Engineer: The target is a STAS/SEC14 domain-containing protein from Flavobacteriaceae.

Target sequence: MKVVESSLFTHVVSSYSIVNGTVYFFENYYILEMTEGANVTFDNSRDLLELVNKHYGENQQFGIISNRVNSYSSNILDSDKFILHHKNAVGKAVVTYSKNSSINFELESHFCKLNKKEFNSLYEAIHWIEDLLNINRKTAV

Starting nanobody, numbered sequentially along the chain: QVQLVESGGGLVQPGRSLRLSCAASGYSGRIALAAWYRQAPGKQRELVASILGRLGITYADSVKGRFTISRDNGKNTVYLQMNSLKPEDTAVYYCNVDDTEYWGQGTQVTVSS

Structure prediction before any mutation:
Amino acid sequence: MKVVESSLFTHVVSSYSIVNGTVYFFENYYILEMTEGANVTFDNSRDLLELVNKHYGENQQFGIISNRVNSYSSNILDSDKFILHHKNAVGKAVVTYSKNSSINFELESHFCKLNKKEFNSLYEAIHWIEDLLNINRKTAV
Amino acid sequence: QVQLVESGGGLVQPGRSLRLSCAASGYSGRIALAAWYRQAPGKQRELVASILGRLGITYADSVKGRFTISRDNGKNTVYLQMNSLKPEDTAVYYCNVDDTEYWGQGTQVTVSS
Repeated sequence: MKVVESSLFTHVVSSYSIVNGTVYFFENYYILEMTEGANVTFDNSRDLLELVNKHYGENQQFGIISNRVNSYSSNILDSDKFILHHKNAVGKAVVTYSKNSSINFELESHFCKLNKKEFNSLYEAIHWIEDLLNINRKTAV
Repeated sequence: QVQLVESGGGLVQPGRSLRLSCAASGYSGRIALAAWYRQAPGKQRELVASILGRLGITYADSVKGRFTISRDNGKNTVYLQMNSLKPEDTAVYYCNVDDTEYWGQGTQVTVSS
């Protein structure tokens, strides 16, 4: 399910078209959707990293949600470079919709130090991210 | 299997208030997003209000300042407080949670002068 086709869309704080896709910022996490066939590297992701720094800065904890609605490739050897620019990230939820994407997640998990978890639903991913953020904060409704 | 049961509708005069409730059962996790929709005769179902996570709340322009969405912490129950009701609020009201494909029967709200 794409963010724009979900009930989440009305809650997006801001969204941006970036080289490799679209990023949707929420208060405490962002959701990333790559375009079909993108070849994601650290060098071609500078626009995303600048936006993340502008939105959360150095002091705000945030979550990362990768919504894998499309097929794309990434350079797993770049993972350490991405981690350096996500020091305040509490975790990365990966939402997959195919066996191929799920297999790729398992391989990537061996090369990344960030707390990562796979889901089949954006809403389960959001719960996990909010639980990680709530470890240090009280929630009110 | 998710079951959604809406309640609290009725026939009221303009300017009065109603409080709708939605009970979600058969849902094995916490609700991340809850929303209220309404459908008037001959019209498409439209979003009225939604609440995401802790404090993310949005409203349709036609109900801002009059309606309030809320939920119980730790329970799968969602509310819609409807104040200053108008005849154009007449509709069947439905809740939905986490964009599930399952819908309840809804609850009728009729605002009649």

Analyst: All structures and outcomes here are computed predictions, not laboratory measurements.

Engineer: The first round makes I51N and L52D in the binder's CDR2. What happens?

Analyst: Predicted binding is greatly reduced, and no reliable pose emerges. I51 only grazes the target's H11, but L52 rests against its L8, H11 and F26. A charge in that largely hydrophobic patch is probably costly, though the two edits aren't separated.

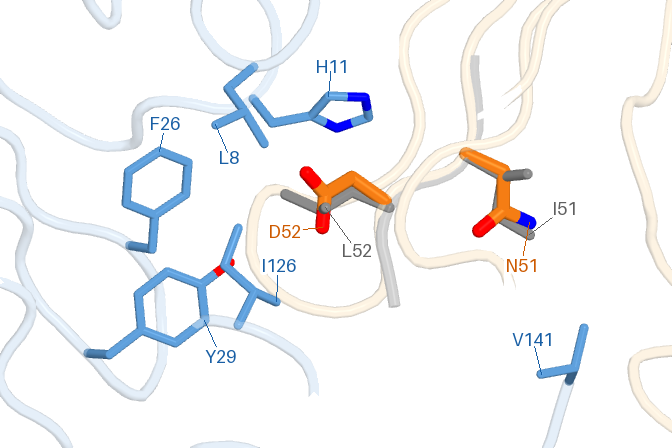
L52D and I51N overlaid on the earlier pose near target L8, H11 and F26, with old side chains gray, new ones orange and target residues blue. Here and below, any dashes link polar atoms that lie close in one sampled model; a bond that most other predictions lack is treated as absent in the text.

Engineer: What about R30D in CDR1, with S50E and I57S in CDR2?

Analyst: Predicted binding is sharply reduced, leaving the placement uncertain. R30 forms a salt bridge with the target's D131, which aspartate could repel. S50 hydrogen-bonds to target H11, where glutamate may be too long, while I57 hardly reaches that histidine. Blame can't be assigned to one edit.

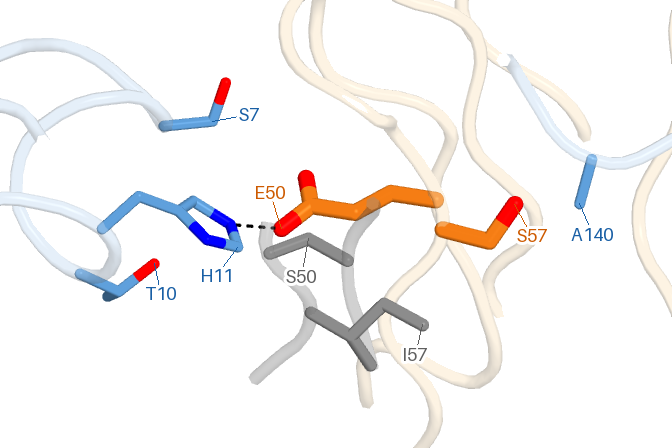
S50E and I57S near target S7, T10 and H11.

Engineer: And L33E alone, in CDR1?

Analyst: It greatly reduces predicted binding, and the complex has no dependable pose. L33 nestles against the target's S7, L8 and Y123. Glutamate would have to give up water there without an obvious positive partner, so the site seems to favor a nonpolar side chain.

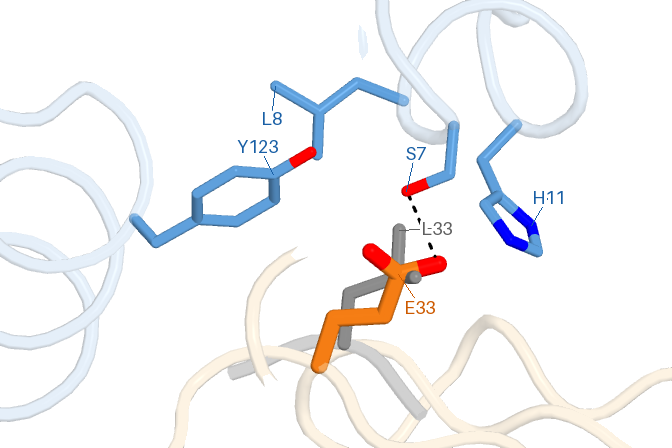
L33E beside target S7, L8 and Y123.

Engineer: Suppose R30L and A32S in CDR1 come with D98Y in CDR3.

Analyst: Predicted binding is heavily reduced, with no trustworthy pose. Leucine can't keep R30's salt bridge, serine adds polarity where A32 meets the target's Y123 and H127, and tyrosine adds bulk where D98 touches Y123. Any of these could contribute.

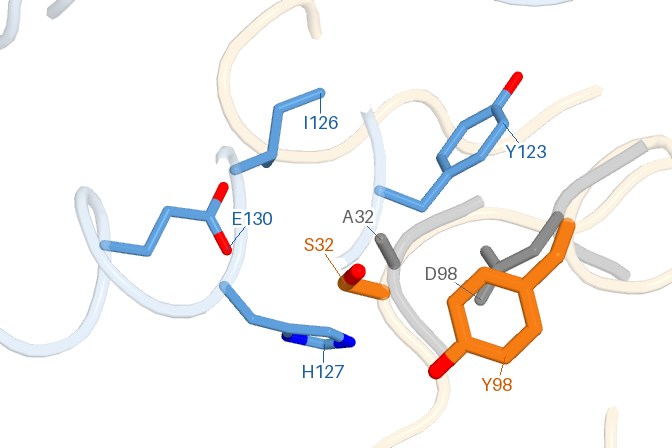
D98Y and A32S overlaid on the earlier pose near target Y123 and H127.

Engineer: How does A32P do by itself?

Analyst: Predicted binding is reduced by a large margin. Proline still touches the target's Y123 and H127, but alanine's backbone hydrogen bond to H127 disappears, as does binder R30's packing on that histidine. Proline has no amide hydrogen and restricts the backbone, so it may distort this part of CDR1.

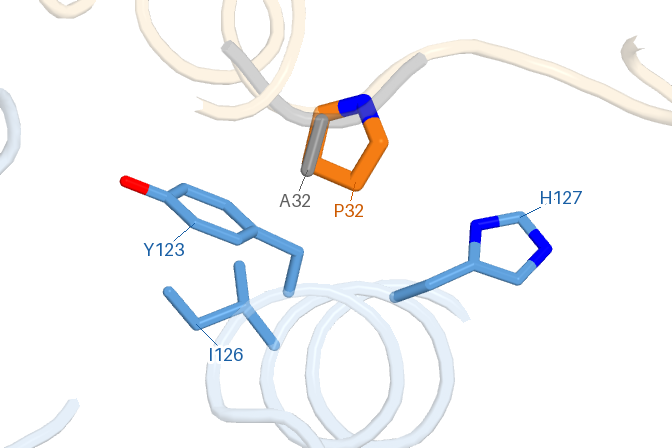
A32P beside target Y123, I126 and H127.

Engineer: What comes of pairing R30T with L52I?

Analyst: Predicted binding is far reduced, and the pose is unresolved. Threonine can't reproduce R30's salt bridge. Isoleucine stays hydrophobic but branches nearer the backbone, so it may fit the target's L8, H11 and F26 less well than leucine. Neither edit is isolated.

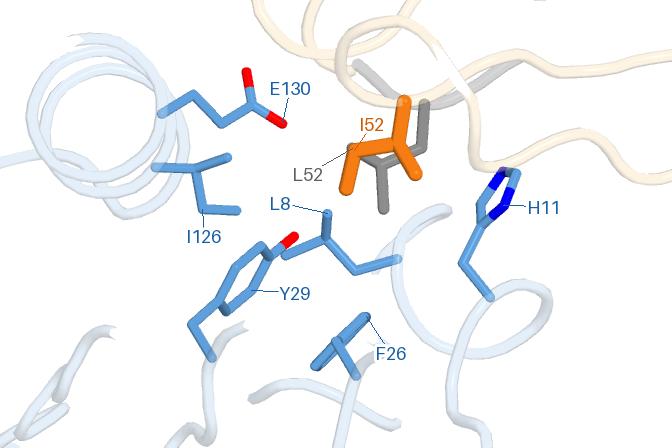
L52I among target L8, H11 and F26.

Engineer: This round has T58Y in CDR2 and D99F in CDR3.

Analyst: They greatly reduce predicted binding, with no settled pose. T58 hydrogen-bonds to the target's T10. D99 hydrogen-bonds to the target's Y123 and to both the side chain and backbone of S7. Phenylalanine can't make those bonds, and either new ring could crowd the interface.

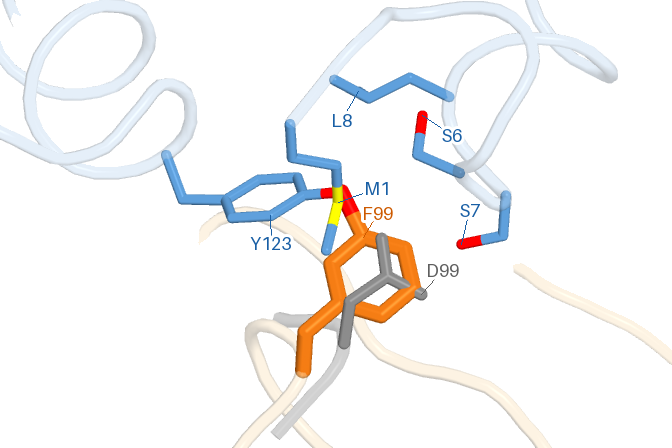
D99F near target S6, S7 and Y123.

Engineer: What about R30P together with G56N and I57T in CDR2?

Analyst: Predicted binding is improved, and this becomes the best design so far. N56 hydrogen-bonds to and packs against the target's H11, where glycine offered only a backbone bond. T57 remains peripheral. P30 still lies against target H127, but arginine's salt bridge and backbone bond are gone. Binder A32 trades its H127 contacts, including its backbone bond, for packing on target I126.

Those lost bonds are therefore dispensable here. A closer fit around H11 or a stiffer CDR1 may explain the gain, but the credit is shared.

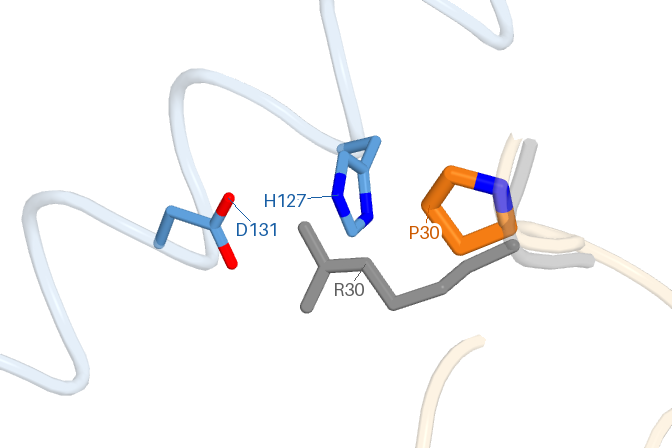
R30P beside target H127 and D131.

Engineer: With those edits carried forward, what does T58P do?

Analyst: Predicted binding is strongly reduced. Proline still contacts the target's T10 and H11 but loses threonine's hydrogen bond to T10. Binder N56 also loses its bond to H11, and D99 its contact with target S6. These wider losses suggest that proline disturbs the backbone and shifts the binder.

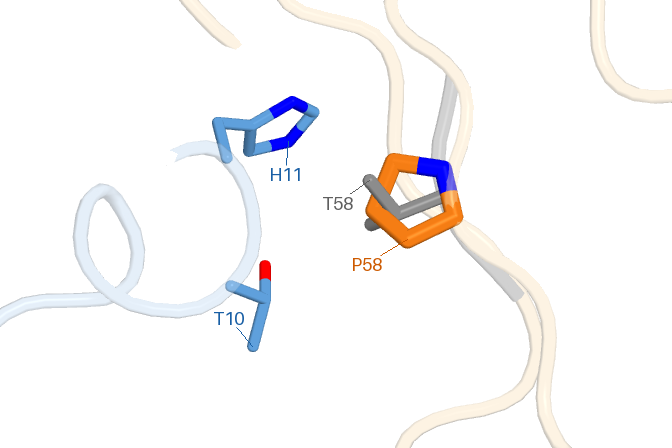
T58P beside target T10 and H11.

Engineer: And G53D in CDR2 with D99W?

Analyst: Predicted binding is much reduced, and no pose is convincing. G53 just brushes the target's E130, so aspartate could bring like charges together. Tryptophan replaces D99's compact hydrogen-bonding group with a large ring beside target S7 and Y123. Either could be responsible.

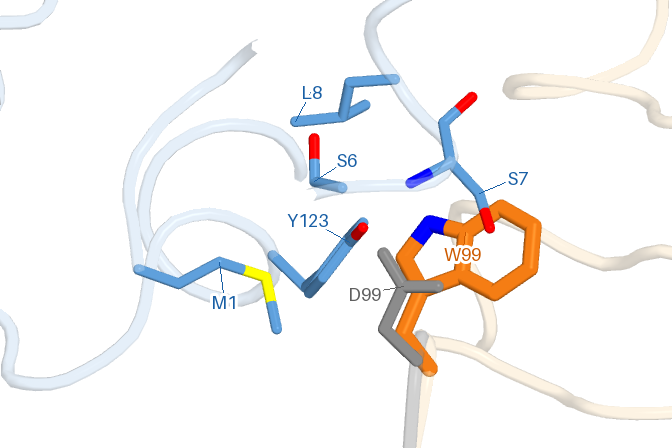
D99W overlaid on the earlier pose near target S6, S7 and Y123.

Engineer: What happens with I51R alone?

Analyst: It reduces predicted binding. Arginine, like isoleucine, scarcely meets the target's H11, and binder A32 loses its contact with target I126. The contacts explain little. This position usually points into a nanobody's core, where a charge could unsettle CDR2.

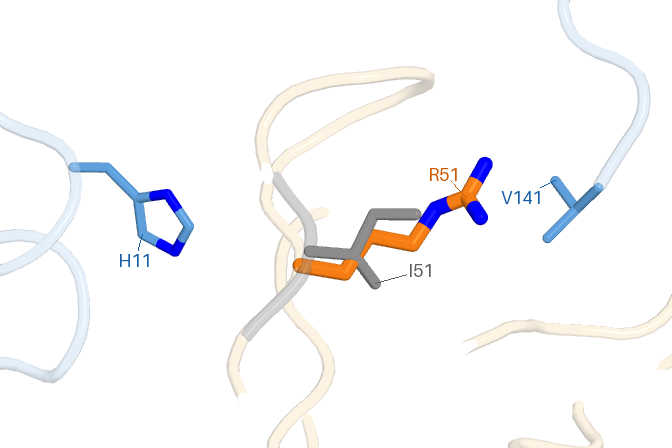
I51R near target H11 and V141.

Engineer: Next come T57A, D98Y and D99S.

Analyst: Predicted binding is greatly reduced, without a credible pose. T57 makes little contact, whereas D98 and D99 both meet the target's Y123. Tyrosine may crowd that ring, and serine may be too short to maintain D99's bonds to Y123 and target S7. Their effects can't be untangled.

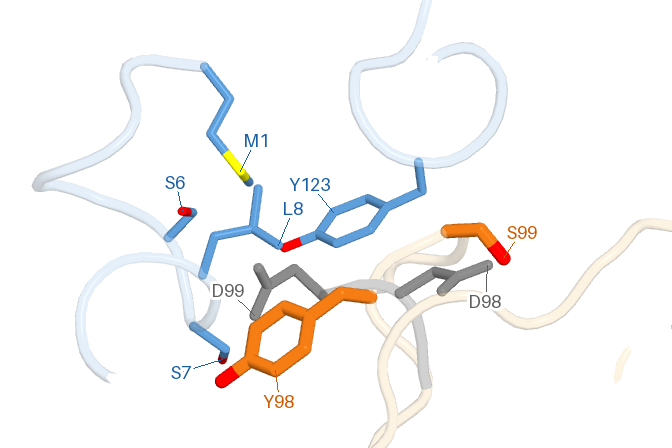
D99S and D98Y overlaid on the earlier pose near target S7 and Y123.

Engineer: How about I51L and N56D?

Analyst: Predicted binding is essentially unchanged, so neither is kept. Leucine remains hydrophobic and marginal to the interface. Aspartate, similar in shape to asparagine, preserves the hydrogen bond and packing with the target's H11 and adds a backbone bond. Both substitutions look tolerated.

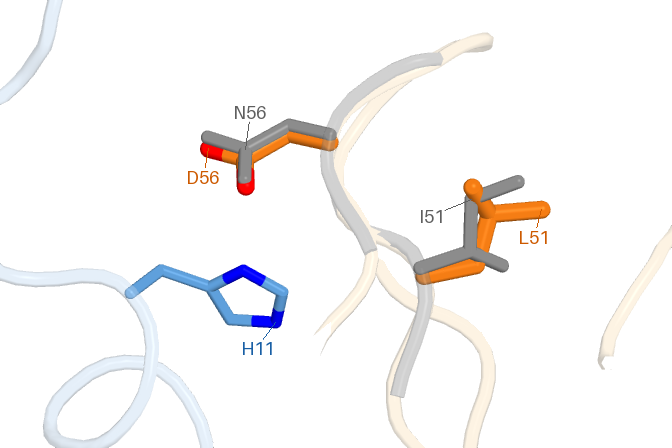
N56D and I51L near target H11.

Engineer: What does D98N do on its own?

Analyst: It improves predicted binding and joins the best design so far. Asparagine leans on the target's Y123 as aspartate did, and binder P30 gains contact with target E124. Removing a negative charge near that glutamate and the binder's own D99 may ease repulsion while preserving shape.

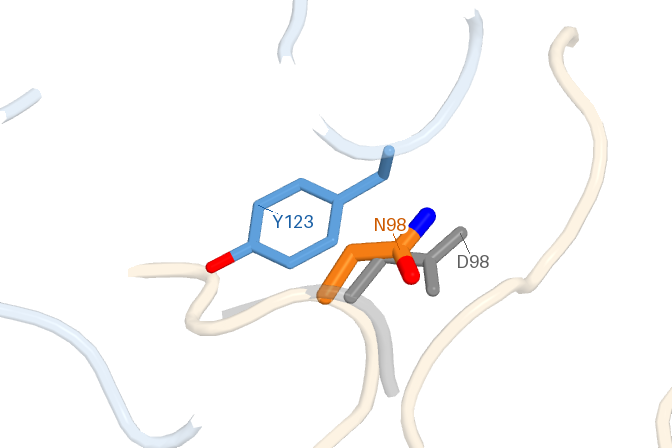
D98N beside target Y123.

Engineer: From there, what about L55S and T58S in CDR2?

Analyst: Predicted binding stays about unchanged, and the pair isn't adopted. Position 55 has no lasting target contact with either residue. S58 still touches the target's T10 but loses the hydrogen bond to it and the packing on H11. Binder N56 gains a backbone bond to H11, perhaps compensating.

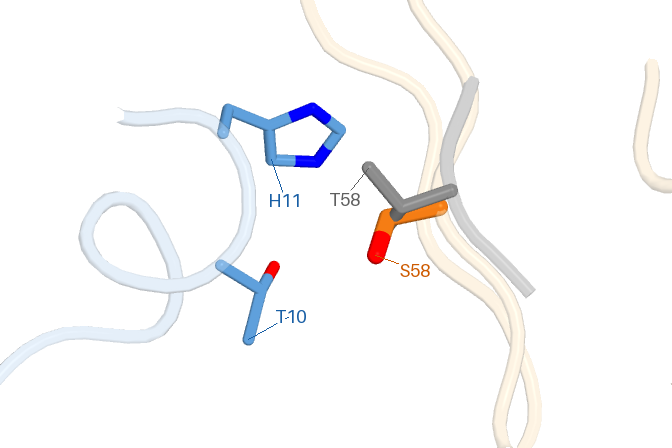
T58S near target T10 and H11.

Engineer: And T58S without L55S?

Analyst: Again predicted binding is effectively unchanged, so T58 stays. Serine contacts the target's T10 and H11 and hydrogen-bonds to T10's backbone. Binder S50 gains a bond to T10, and N56 a backbone bond to H11. A small hydroxyl side chain seems sufficient, and extra hydrogen bonds don't guarantee a gain.

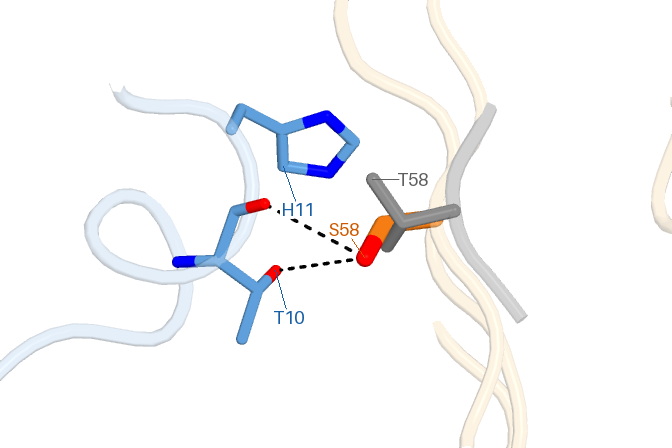
T58S beside target T10 and H11.

Engineer: What if L55S comes with A34M in CDR1?

Analyst: Predicted binding is improved, and both enter the best design so far. Neither position contacts the target consistently, before or after. Binder N56 gains its backbone bond to H11, while A32 and L33 lose contact with target I126 and L8, respectively.

That bond also appeared in rounds with no gain, so the contacts don't explain this. Methionine might support CDR1 from within the fold, and serine might remove exposed hydrophobic surface, but neither edit appears alone.

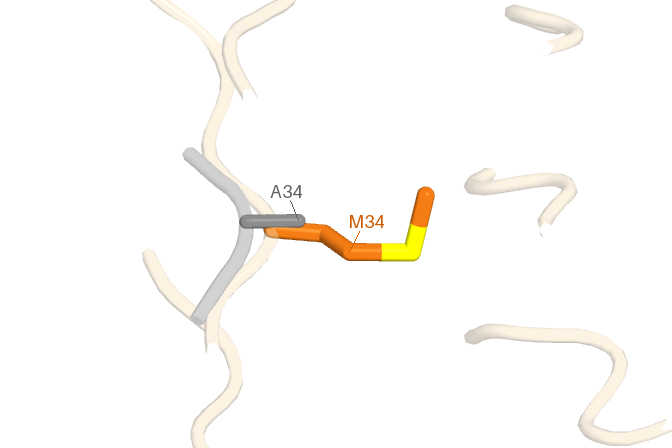
A34M, with no target residue close enough to be drawn.

Engineer: On that design, how do T58L and D99W fare?

Analyst: Predicted binding is severely reduced, with no reliable placement. Leucine lacks T58's hydroxyl for bonding to the target's T10, and tryptophan can't reproduce D99's bonds to target S7 and Y123. Bulky hydrophobic groups probably suit these polar contacts poorly, though their separate costs are unknown.

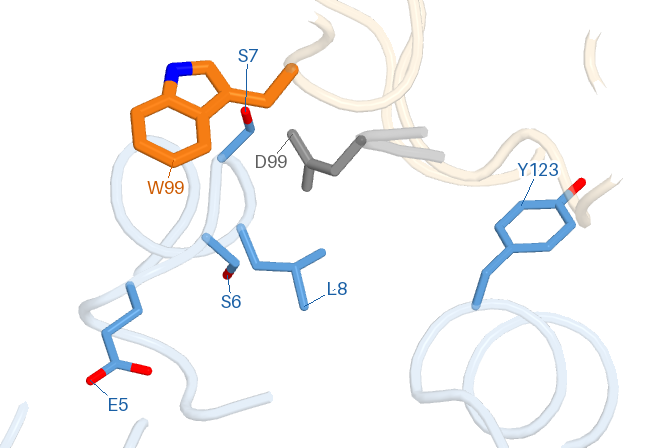
D99W near target S6, S7 and Y123.

Engineer: Which design is best overall?

Analyst: The one carrying R30P, A34M, L55S, G56N, I57T and D98N. Its predicted binding is greatly improved over the start, and its interface is modelled with confidence.

Final sequence: QVQLVESGGGLVQPGRSLRLSCAASGYSGPIALMAWYRQAPGKQRELVASILGRSNTTYADSVKGRFTISRDNGKNTVYLQMNSLKPEDTAVYYCNVNDTEYWGQGTQVTVSS

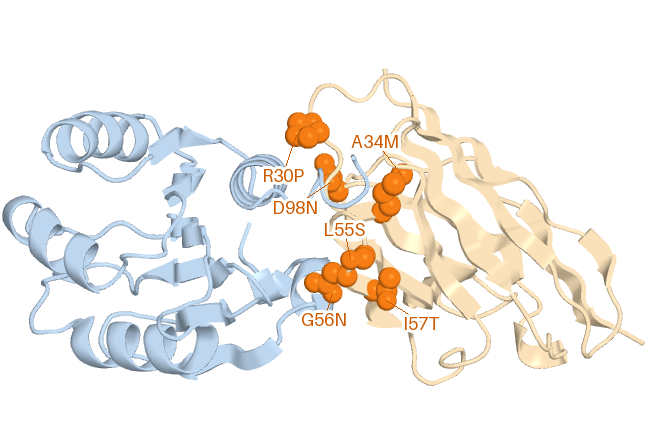
The final complex, with the target pale blue, the binder pale orange and side chains differing from the start as orange spheres.

Engineer: What does this target want from a binder?

Analyst: The predictions favor hydrophobic packing flanked by compact polar groups. Binder L33 covers the target's S7 and Y123, and L52 meets its L8, H11, F26 and I126. Binder P30 lies against target E124 and H127, with the small A32 against Y123.

Around the target's T10 and H11, they favor S50, asparagine or aspartate at 56, and threonine or serine at 58. Binder D99 bonds to target S7 and Y123, supported by framework Y37 at S7. Every variant replacing D99 fares much worse, although each carries other edits too. Next door, neutral N98 is preferred to aspartate. Away from the interface, M34 and S55 are favored as a pair.

The clearest things to avoid are glutamate at 33, proline at 32 or 58, and arginine at 51. On evidence from combined edits only, the predictions also discourage replacing L52 or putting bulky side chains at 58, 98 or 99.